# Nanobody substitutions against an SprT-like domain-containing protein

The target is an SprT-like domain-containing protein from the Microgenomates group.

Target, numbered sequentially: MRTNLYLSKRLDSIWENRFFDVPRKNKIDIRFGRAANYRFGSIRYCYNDRSVRITINGRFQDEKYPDDIIDHTISHELCHYAHGFPTPGPRLSRYPHRGGIIDKEMTKRGLGHLITFYKSWVKAYIKSI

Starting nanobody, the first template, numbered sequentially: QVQLQESGGGLVQAGGSLRLSCKASGIVSRIKVTTWYRQAPGKERELVALIYRGGITYTVDSVKGRFTISRDNVQNTVYLEMNNLKPEDTAVYYCNALRSVGEPDYWGQGTQVTVSS

Every structure and every binding effect described here is computed from models, and none has been tested in the laboratory.

## 1. p.Lys32Asn

Characterise the binding outcome of p.Lys32Asn.

Prediction: Impaired binding, by a large margin. The template is kept unchanged.

Residue 32 lies in CDR1 of the binder. In the template, Lys32 forms a salt bridge with the target's Asp68. With Asn32 the model no longer settles on a reliable arrangement, so no replacement contact can be read. A likely reason is charge: asparagine is neutral and cannot pair with an acidic residue as lysine does.

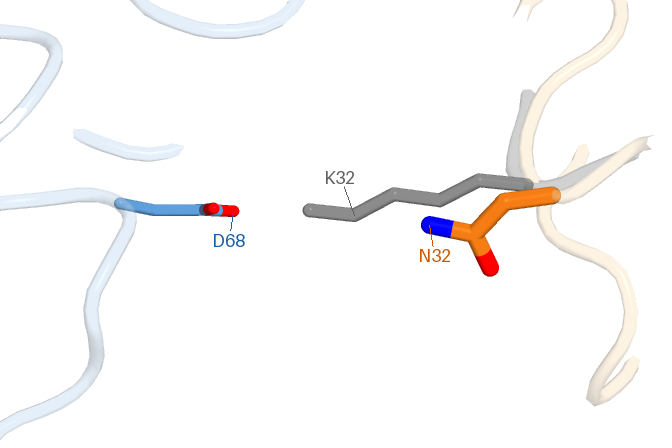
Close-up of p.Lys32Asn with target residue Asp68; the old side chain is gray, the new one orange and the target blue. Here and below, any dashes link polar atoms that lie close in one sampled model; the discussion ignores those that don't recur across predictions.

## 2. p.Leu50Asp, p.Tyr52Gly and p.Pro104Leu

What is the expected affinity change for the variant carrying p.Leu50Asp, p.Tyr52Gly and p.Pro104Leu?

Prediction: A decrease, and a large one. None of the three substitutions is carried forward.

Residues 50 and 52 are in CDR2, and residue 104 is in CDR3. In the template, Leu50 packs against the target's His113 and Thr116, the Tyr52 side chain hydrogen-bonds to the backbone of His113, and Pro104 only grazes Asn17. The triple variant gives no dependable pose. Placing a charged aspartate where a nonpolar leucine was packed may contribute, but the design cannot separate the three effects.

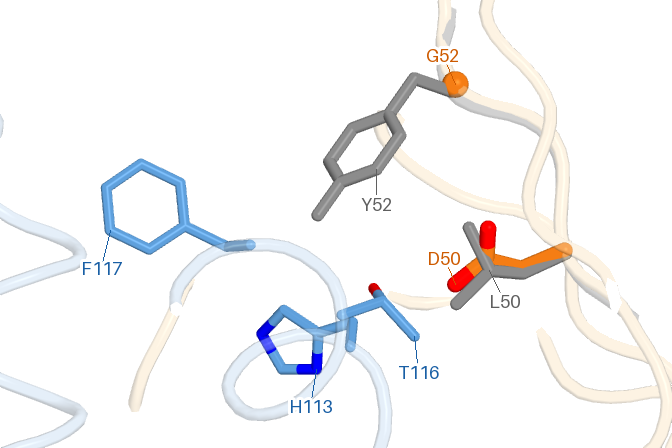
Close-up of p.Leu50Asp and p.Tyr52Gly, laid onto the earlier design's pose, with target residues His113, Thr116 and Phe117.

## 3. p.Val33Thr

Is p.Val33Thr likely to make the binder stickier toward the target?

Prediction: No, likely much less sticky. The template still has Val33.

Residue 33 is in CDR1, next to Lys32. Val33 packs against the target's His113. Threonine is close to valine in size, yet the model loses confidence in the whole pose. Since size barely changes, the plausible culprit is polarity: threonine brings a hydroxyl group to a spot where valine offers a purely nonpolar surface.

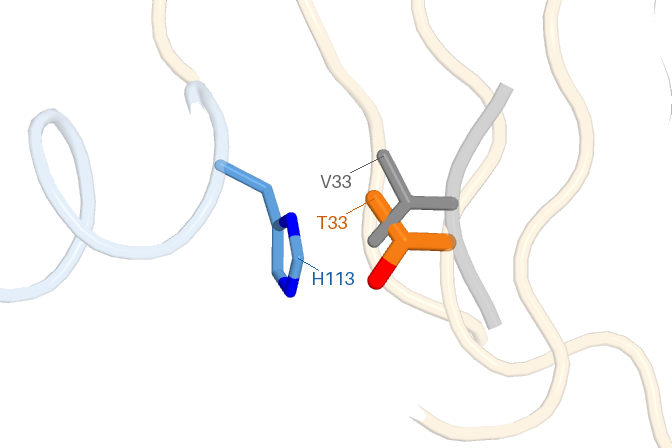
Close-up of p.Val33Thr with target residue His113.

## 4. p.Tyr58Leu

Characterise the binding outcome of p.Tyr58Leu.

Prediction: Improved binding. Leu58 enters the template.

Residue 58 is in CDR2, where Tyr58 packs against the target's Thr116. Leu58 keeps that contact and also reaches Ser120. Elsewhere, the binder's Tyr52 gains a hydrogen bond to Asp68, while the backbone of Ser100 loses its hydrogen bond to Arg18. Leucine lacks tyrosine's hydroxyl, so one inference is that a fully nonpolar side chain suits this position better.

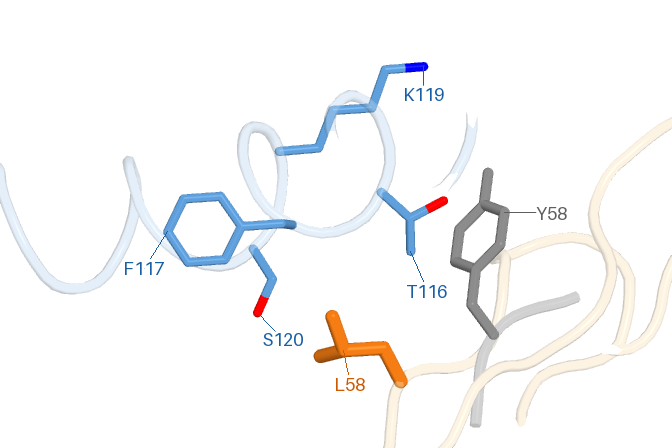
Close-up of p.Tyr58Leu with target residues Thr116, Phe117, Lys119 and Ser120.

## 5. p.Leu50Phe, p.Tyr52Asp and p.Gly102Thr

What is the expected affinity change for the variant carrying p.Leu50Phe, p.Tyr52Asp and p.Gly102Thr?

Prediction: An increase. All three substitutions join Leu58 in the template.

In CDR2, Phe50 packs against the target's Gly112 and His113, where Leu50 touched His113 and Thr116. Asp52 has no steady contact, so Tyr52's hydrogen bond to Asp68 is gone. In CDR3, Gly102 only brushed Ser13 and Asn17; Thr102 packs against Arg10 and Ser13, and its backbone hydrogen-bonds to Asn17. The Ser100 backbone bond to Arg18 returns and Pro104 now packs on Asn17, although Leu47 and Leu58 lose packing. The larger side chains at 50 and 102 may help by covering more surface, but the gain belongs to the set, not to any one member.

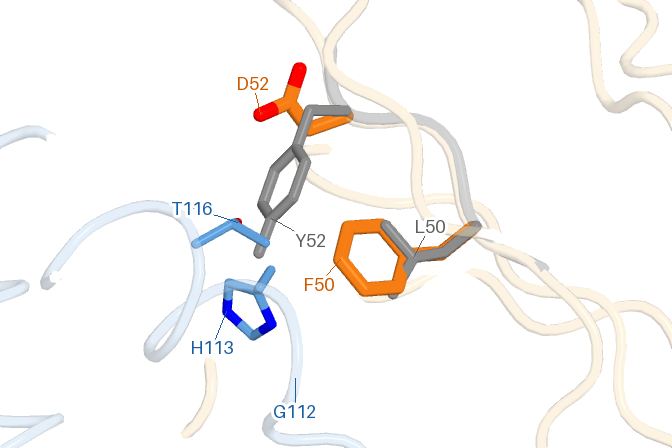
Close-up of p.Leu50Phe and p.Tyr52Asp, with the old binder laid onto the new pose and target residues Gly112, His113 and Thr116.

## 6. p.Leu98Phe

Is p.Leu98Phe likely to make the binder stickier toward the target?

Prediction: No, likely much less sticky. Leu98 remains in the template.

Residue 98 is in CDR3 and packs against the target's His113 both before and after the change. The differences appear around it. The backbones of Ser100 and Val101 lose their hydrogen bonds to Arg18, and Val101 no longer packs on Leu111. Ile56 gains packing on Thr116. Phenylalanine is bulkier than leucine, and that extra size may disturb the neighbouring stretch of CDR3.

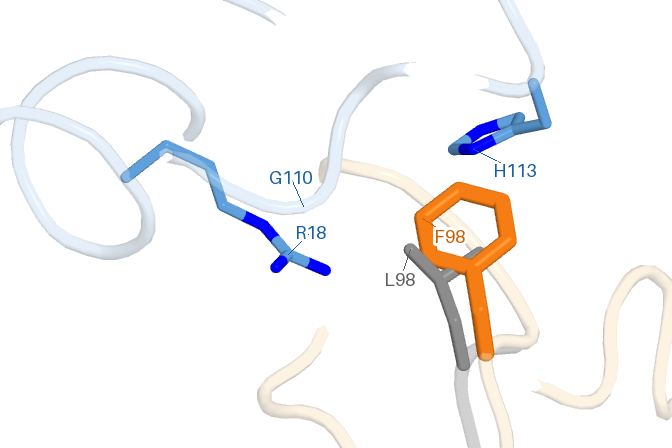
Close-up of p.Leu98Phe with target residues Arg18, Gly110 and His113.

## 7. p.Leu98Ile, p.Ser100Ala and p.Pro104Ser

Characterise the binding outcome of p.Leu98Ile, p.Ser100Ala and p.Pro104Ser together.

Prediction: Impaired binding. The template is unaltered.

All three residues belong to CDR3. Ile98 packs on the target's Arg18 instead of His113. Ala100 keeps the hydrogen bond to Arg18, as expected for a bond made by the backbone rather than the side chain. Ser104 exchanges proline's packing on Asn17 for a backbone hydrogen bond to the same residue, and Thr102 loses its packing on Arg10. The lost His113 contact may matter, since isoleucine is as nonpolar as leucine but shaped differently. The combination leaves the blame unassigned.

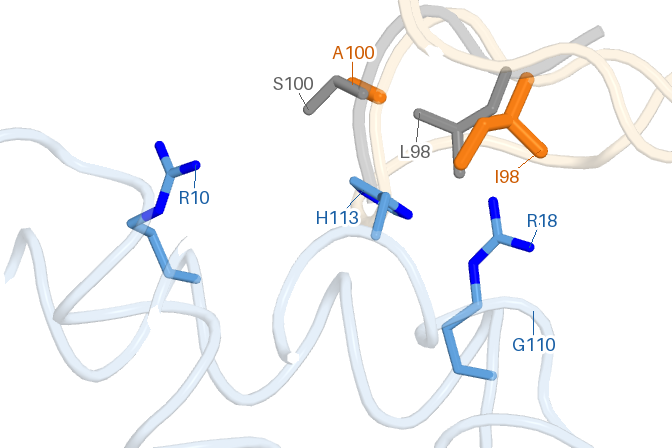
Close-up of p.Leu98Ile and p.Ser100Ala with target residues Arg10, Arg18, Gly110 and His113.

## 8. p.Asp105Tyr

What is the expected affinity change for the p.Asp105Tyr variant?

Prediction: A decrease, again a large one. Asp105 stays in the template.

Residue 105 is near the end of CDR3, where Asp105 forms a salt bridge with the target's Arg18. With Tyr105 no trustworthy pose emerges. Tyrosine is much larger and carries no negative charge, so losing the charge pairing is a reasonable explanation, though size could also play a part.

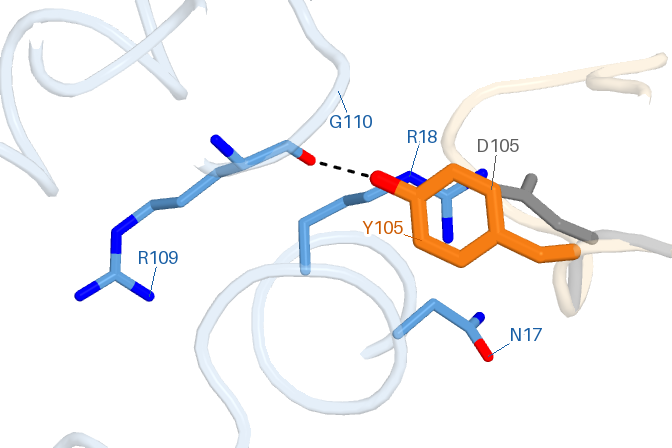
Close-up of p.Asp105Tyr with target residues Asn17, Arg18, Arg109 and Gly110.

## 9. p.Asp105Asn

Is p.Asp105Asn likely to make the binder stickier toward the target?

Prediction: No, likely far less sticky. The template keeps its aspartate.

This substitution nearly preserves size while removing the charge. Asn105 still reaches the target's Arg18, but through a hydrogen bond instead of a salt bridge. The backbone of Val101 also loses its hydrogen bond to Arg18. Because the two side chains are so similar in size, the result suggests that the negative charge itself is important here.

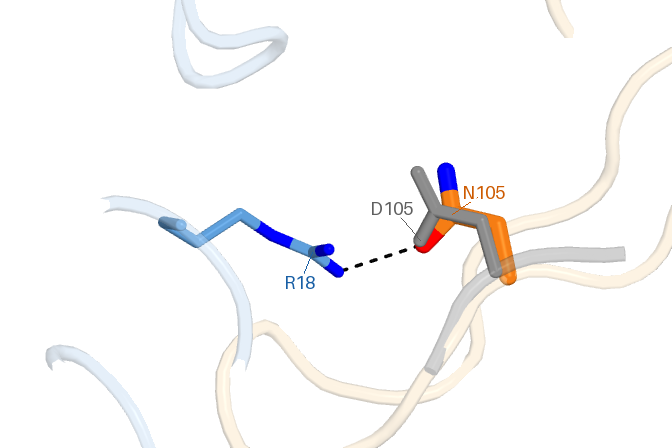
Close-up of p.Asp105Asn with target residue Arg18.

## 10. p.Phe50Ser

Characterise the binding outcome of p.Phe50Ser.

Prediction: Strongly impaired binding. Phe50 is retained.

In the template, Phe50 of CDR2 packs against the target's Gly112 and His113. Ser50 makes no steady contact with the target. In CDR3, the backbones of Ser100 and Val101 also lose their hydrogen bonds to Arg18. Serine is small and polar, so it probably cannot replace the broad nonpolar surface of phenylalanine.

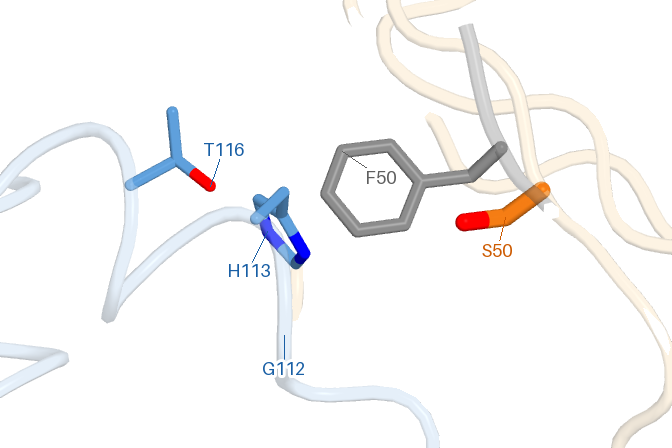
Close-up of p.Phe50Ser with target residues Gly112, His113 and Thr116.

## 11. p.Asp105Ala

What is the expected affinity change for the p.Asp105Ala variant?

Prediction: A decrease, plain but not among the largest. The template does not change.

Ala105 hardly meets the target's Arg18, so the salt bridge disappears. Leu98 stops packing on His113, and the backbones of Ser100 and Val101 lose their hydrogen bonds to Arg18. Ile56 gains packing on Thr116. Loss of the negative charge fits the decline. The contacts do not explain why alanine is predicted to do less harm than asparagine, which still bonds to Arg18.

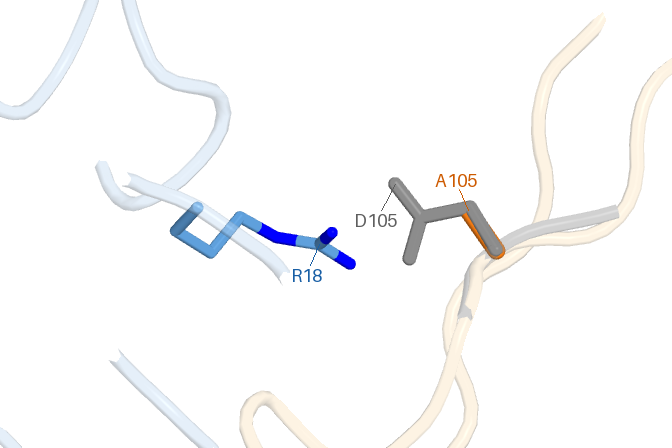
Close-up of p.Asp105Ala with target residue Arg18.

## 12. p.Phe50Leu, p.Val101Pro and p.Thr102Ser

Is the combination of p.Phe50Leu, p.Val101Pro and p.Thr102Ser likely to make the binder stickier toward the target?

Prediction: No, likely much less sticky. All three template residues stay.

Phe50 packs on the target's Gly112 and His113. Val101 packs on Ile14, Asp71 and Leu111, and its backbone hydrogen-bonds to Arg18. Thr102 packs on Arg10 and Ser13, with a backbone hydrogen bond to Asn17. The variant yields no confident arrangement in which to trace these contacts. Proline restricts the backbone, which could upset a CDR3 that relies on backbone bonds, but its share of the loss is not isolated.

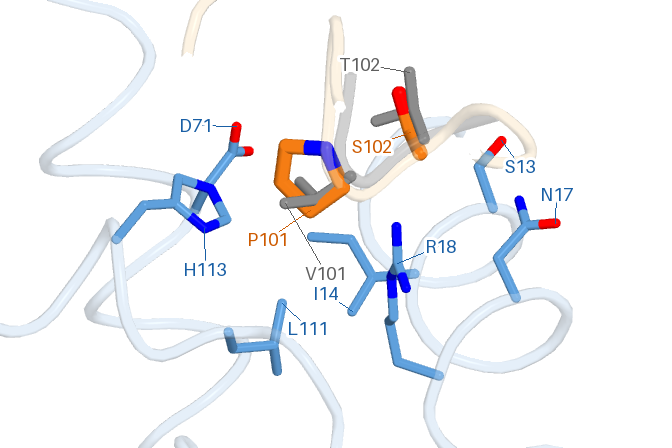
Close-up of p.Val101Pro and p.Thr102Ser with target residues Ser13, Ile14, Asn17, Arg18, Asp71, Leu111 and His113.

## 13. p.Leu58Tyr, p.Glu103Trp and p.Pro104Gln

Characterise the binding outcome of p.Leu58Tyr, p.Glu103Trp and p.Pro104Gln together.

Prediction: Impaired binding. The template goes forward without them.

Glu103 contributes a backbone hydrogen bond to the target's Arg18. Trp103 instead packs across Ile14, Asn17, Arg18, Asp71, Leu111, His113 and Leu114, and the binder shifts its pose. Tyr58 and Gln104 have no steady contact, Leu98 leaves His113, Val101 leaves Ile14, and the Ser100 backbone bond to Arg18 is lost. The large tryptophan may gain its contacts at the expense of others, though the three changes cannot be disentangled.

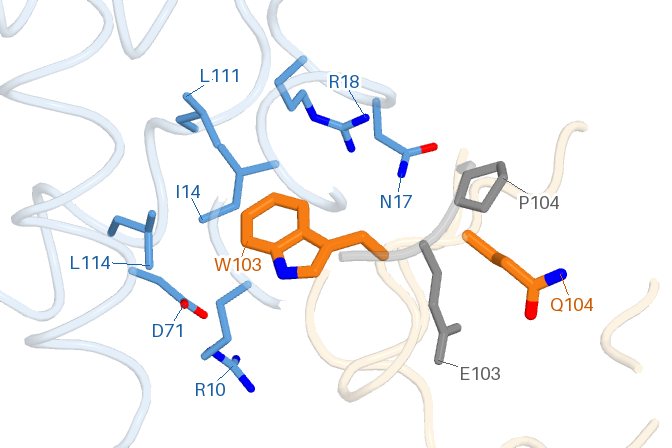
Close-up of p.Glu103Trp and p.Pro104Gln with target residues Arg10, Ile14, Asn17, Arg18, Asp71, Leu111 and Leu114.

## 14. p.Asp52Tyr, p.Glu103Ser and p.Asp105Pro

What is the expected affinity change for the variant carrying p.Asp52Tyr, p.Glu103Ser and p.Asp105Pro?

Prediction: A decrease, and a large one. The template is left as it was.

Asp52 makes no steady contact in the template, whereas the Glu103 backbone hydrogen-bonds to the target's Arg18 and Asp105 forms a salt bridge with it. The variant has no reliable pose. Proline cannot supply aspartate's negative charge, which offers a likely partial reason, but the other two substitutions may contribute.

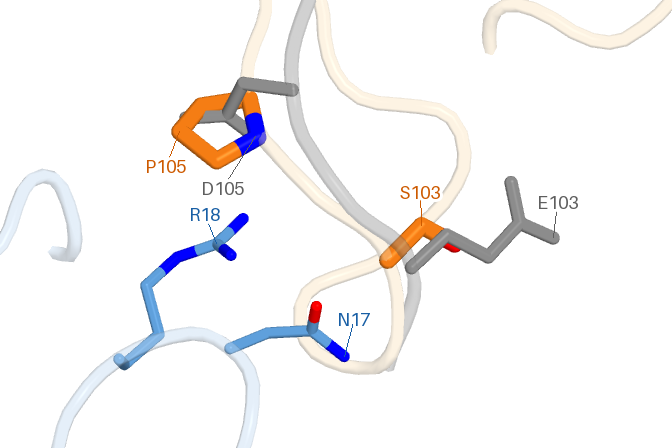
Close-up of p.Glu103Ser and p.Asp105Pro with target residues Asn17 and Arg18.

## 15. p.Leu58Phe

Is p.Leu58Phe likely to make the binder stickier toward the target?

Prediction: Yes, likely stickier. Phe58 replaces Leu58 in the template.

Leu58 had come to rest only lightly against the target's Thr116. Phe58 packs on Thr107 instead, and neighbouring Ile56 now packs on Thr116. Pro104 loses its packing on Asn17. Phenylalanine is nonpolar like leucine but larger and aromatic, which may let it cover more of the target's surface.

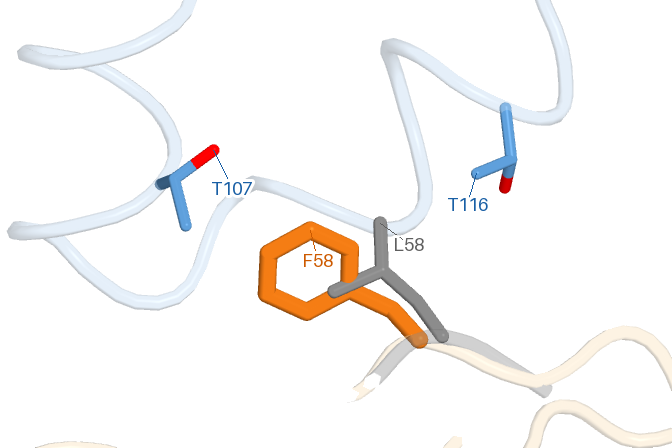
Close-up of p.Leu58Phe with target residues Thr107 and Thr116.

## The best design

The last template is the overall best, predicted to bind far better than the starting nanobody. It combines p.Leu50Phe, p.Tyr52Asp, p.Tyr58Phe and p.Gly102Thr.

Final nanobody: QVQLQESGGGLVQAGGSLRLSCKASGIVSRIKVTTWYRQAPGKERELVAFIDRGGITFTVDSVKGRFTISRDNVQNTVYLEMNNLKPEDTAVYYCNALRSVTEPDYWGQGTQVTVSS

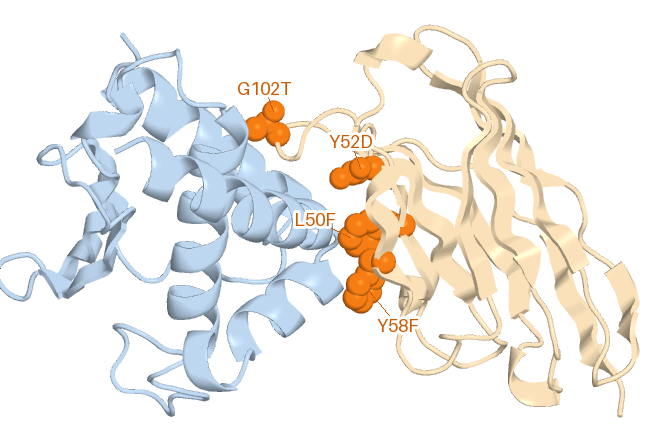
The whole final complex, with the target pale blue, the binder pale orange and the side chains that differ from the start shown as orange spheres.

## What this target wants from a binder

The predictions favor a charged residue at each of two positions: Lys32 facing the target's Asp68, and Asp105 facing Arg18. Neutral replacements are best avoided at both. Every single substitution tried at 105 is predicted to weaken binding, even one that keeps a hydrogen bond.

Between these anchors, the surface around His113 favors nonpolar side chains: Val33, Leu98 and a broad residue at 50. Threonine at 33, serine at 50 and the bulkier phenylalanine at 98 are all predicted to cost a great deal. Phe50 is a good choice, but its advantage over leucine was never isolated. Position 58 favors nonpolar Leu over Tyr, and Phe over Leu.

In CDR3, the backbones of residues 100 to 103 bond to Arg18 and Asn17, so substitutions that might disturb the loop deserve caution. Thr102 adds packing on Arg10 and Ser13, although its own benefit is unproven, as is that of Asp52, which makes no steady contact. Finally, more contacts need not mean better predicted binding: Trp103 touches many target residues in a variant that still falls behind.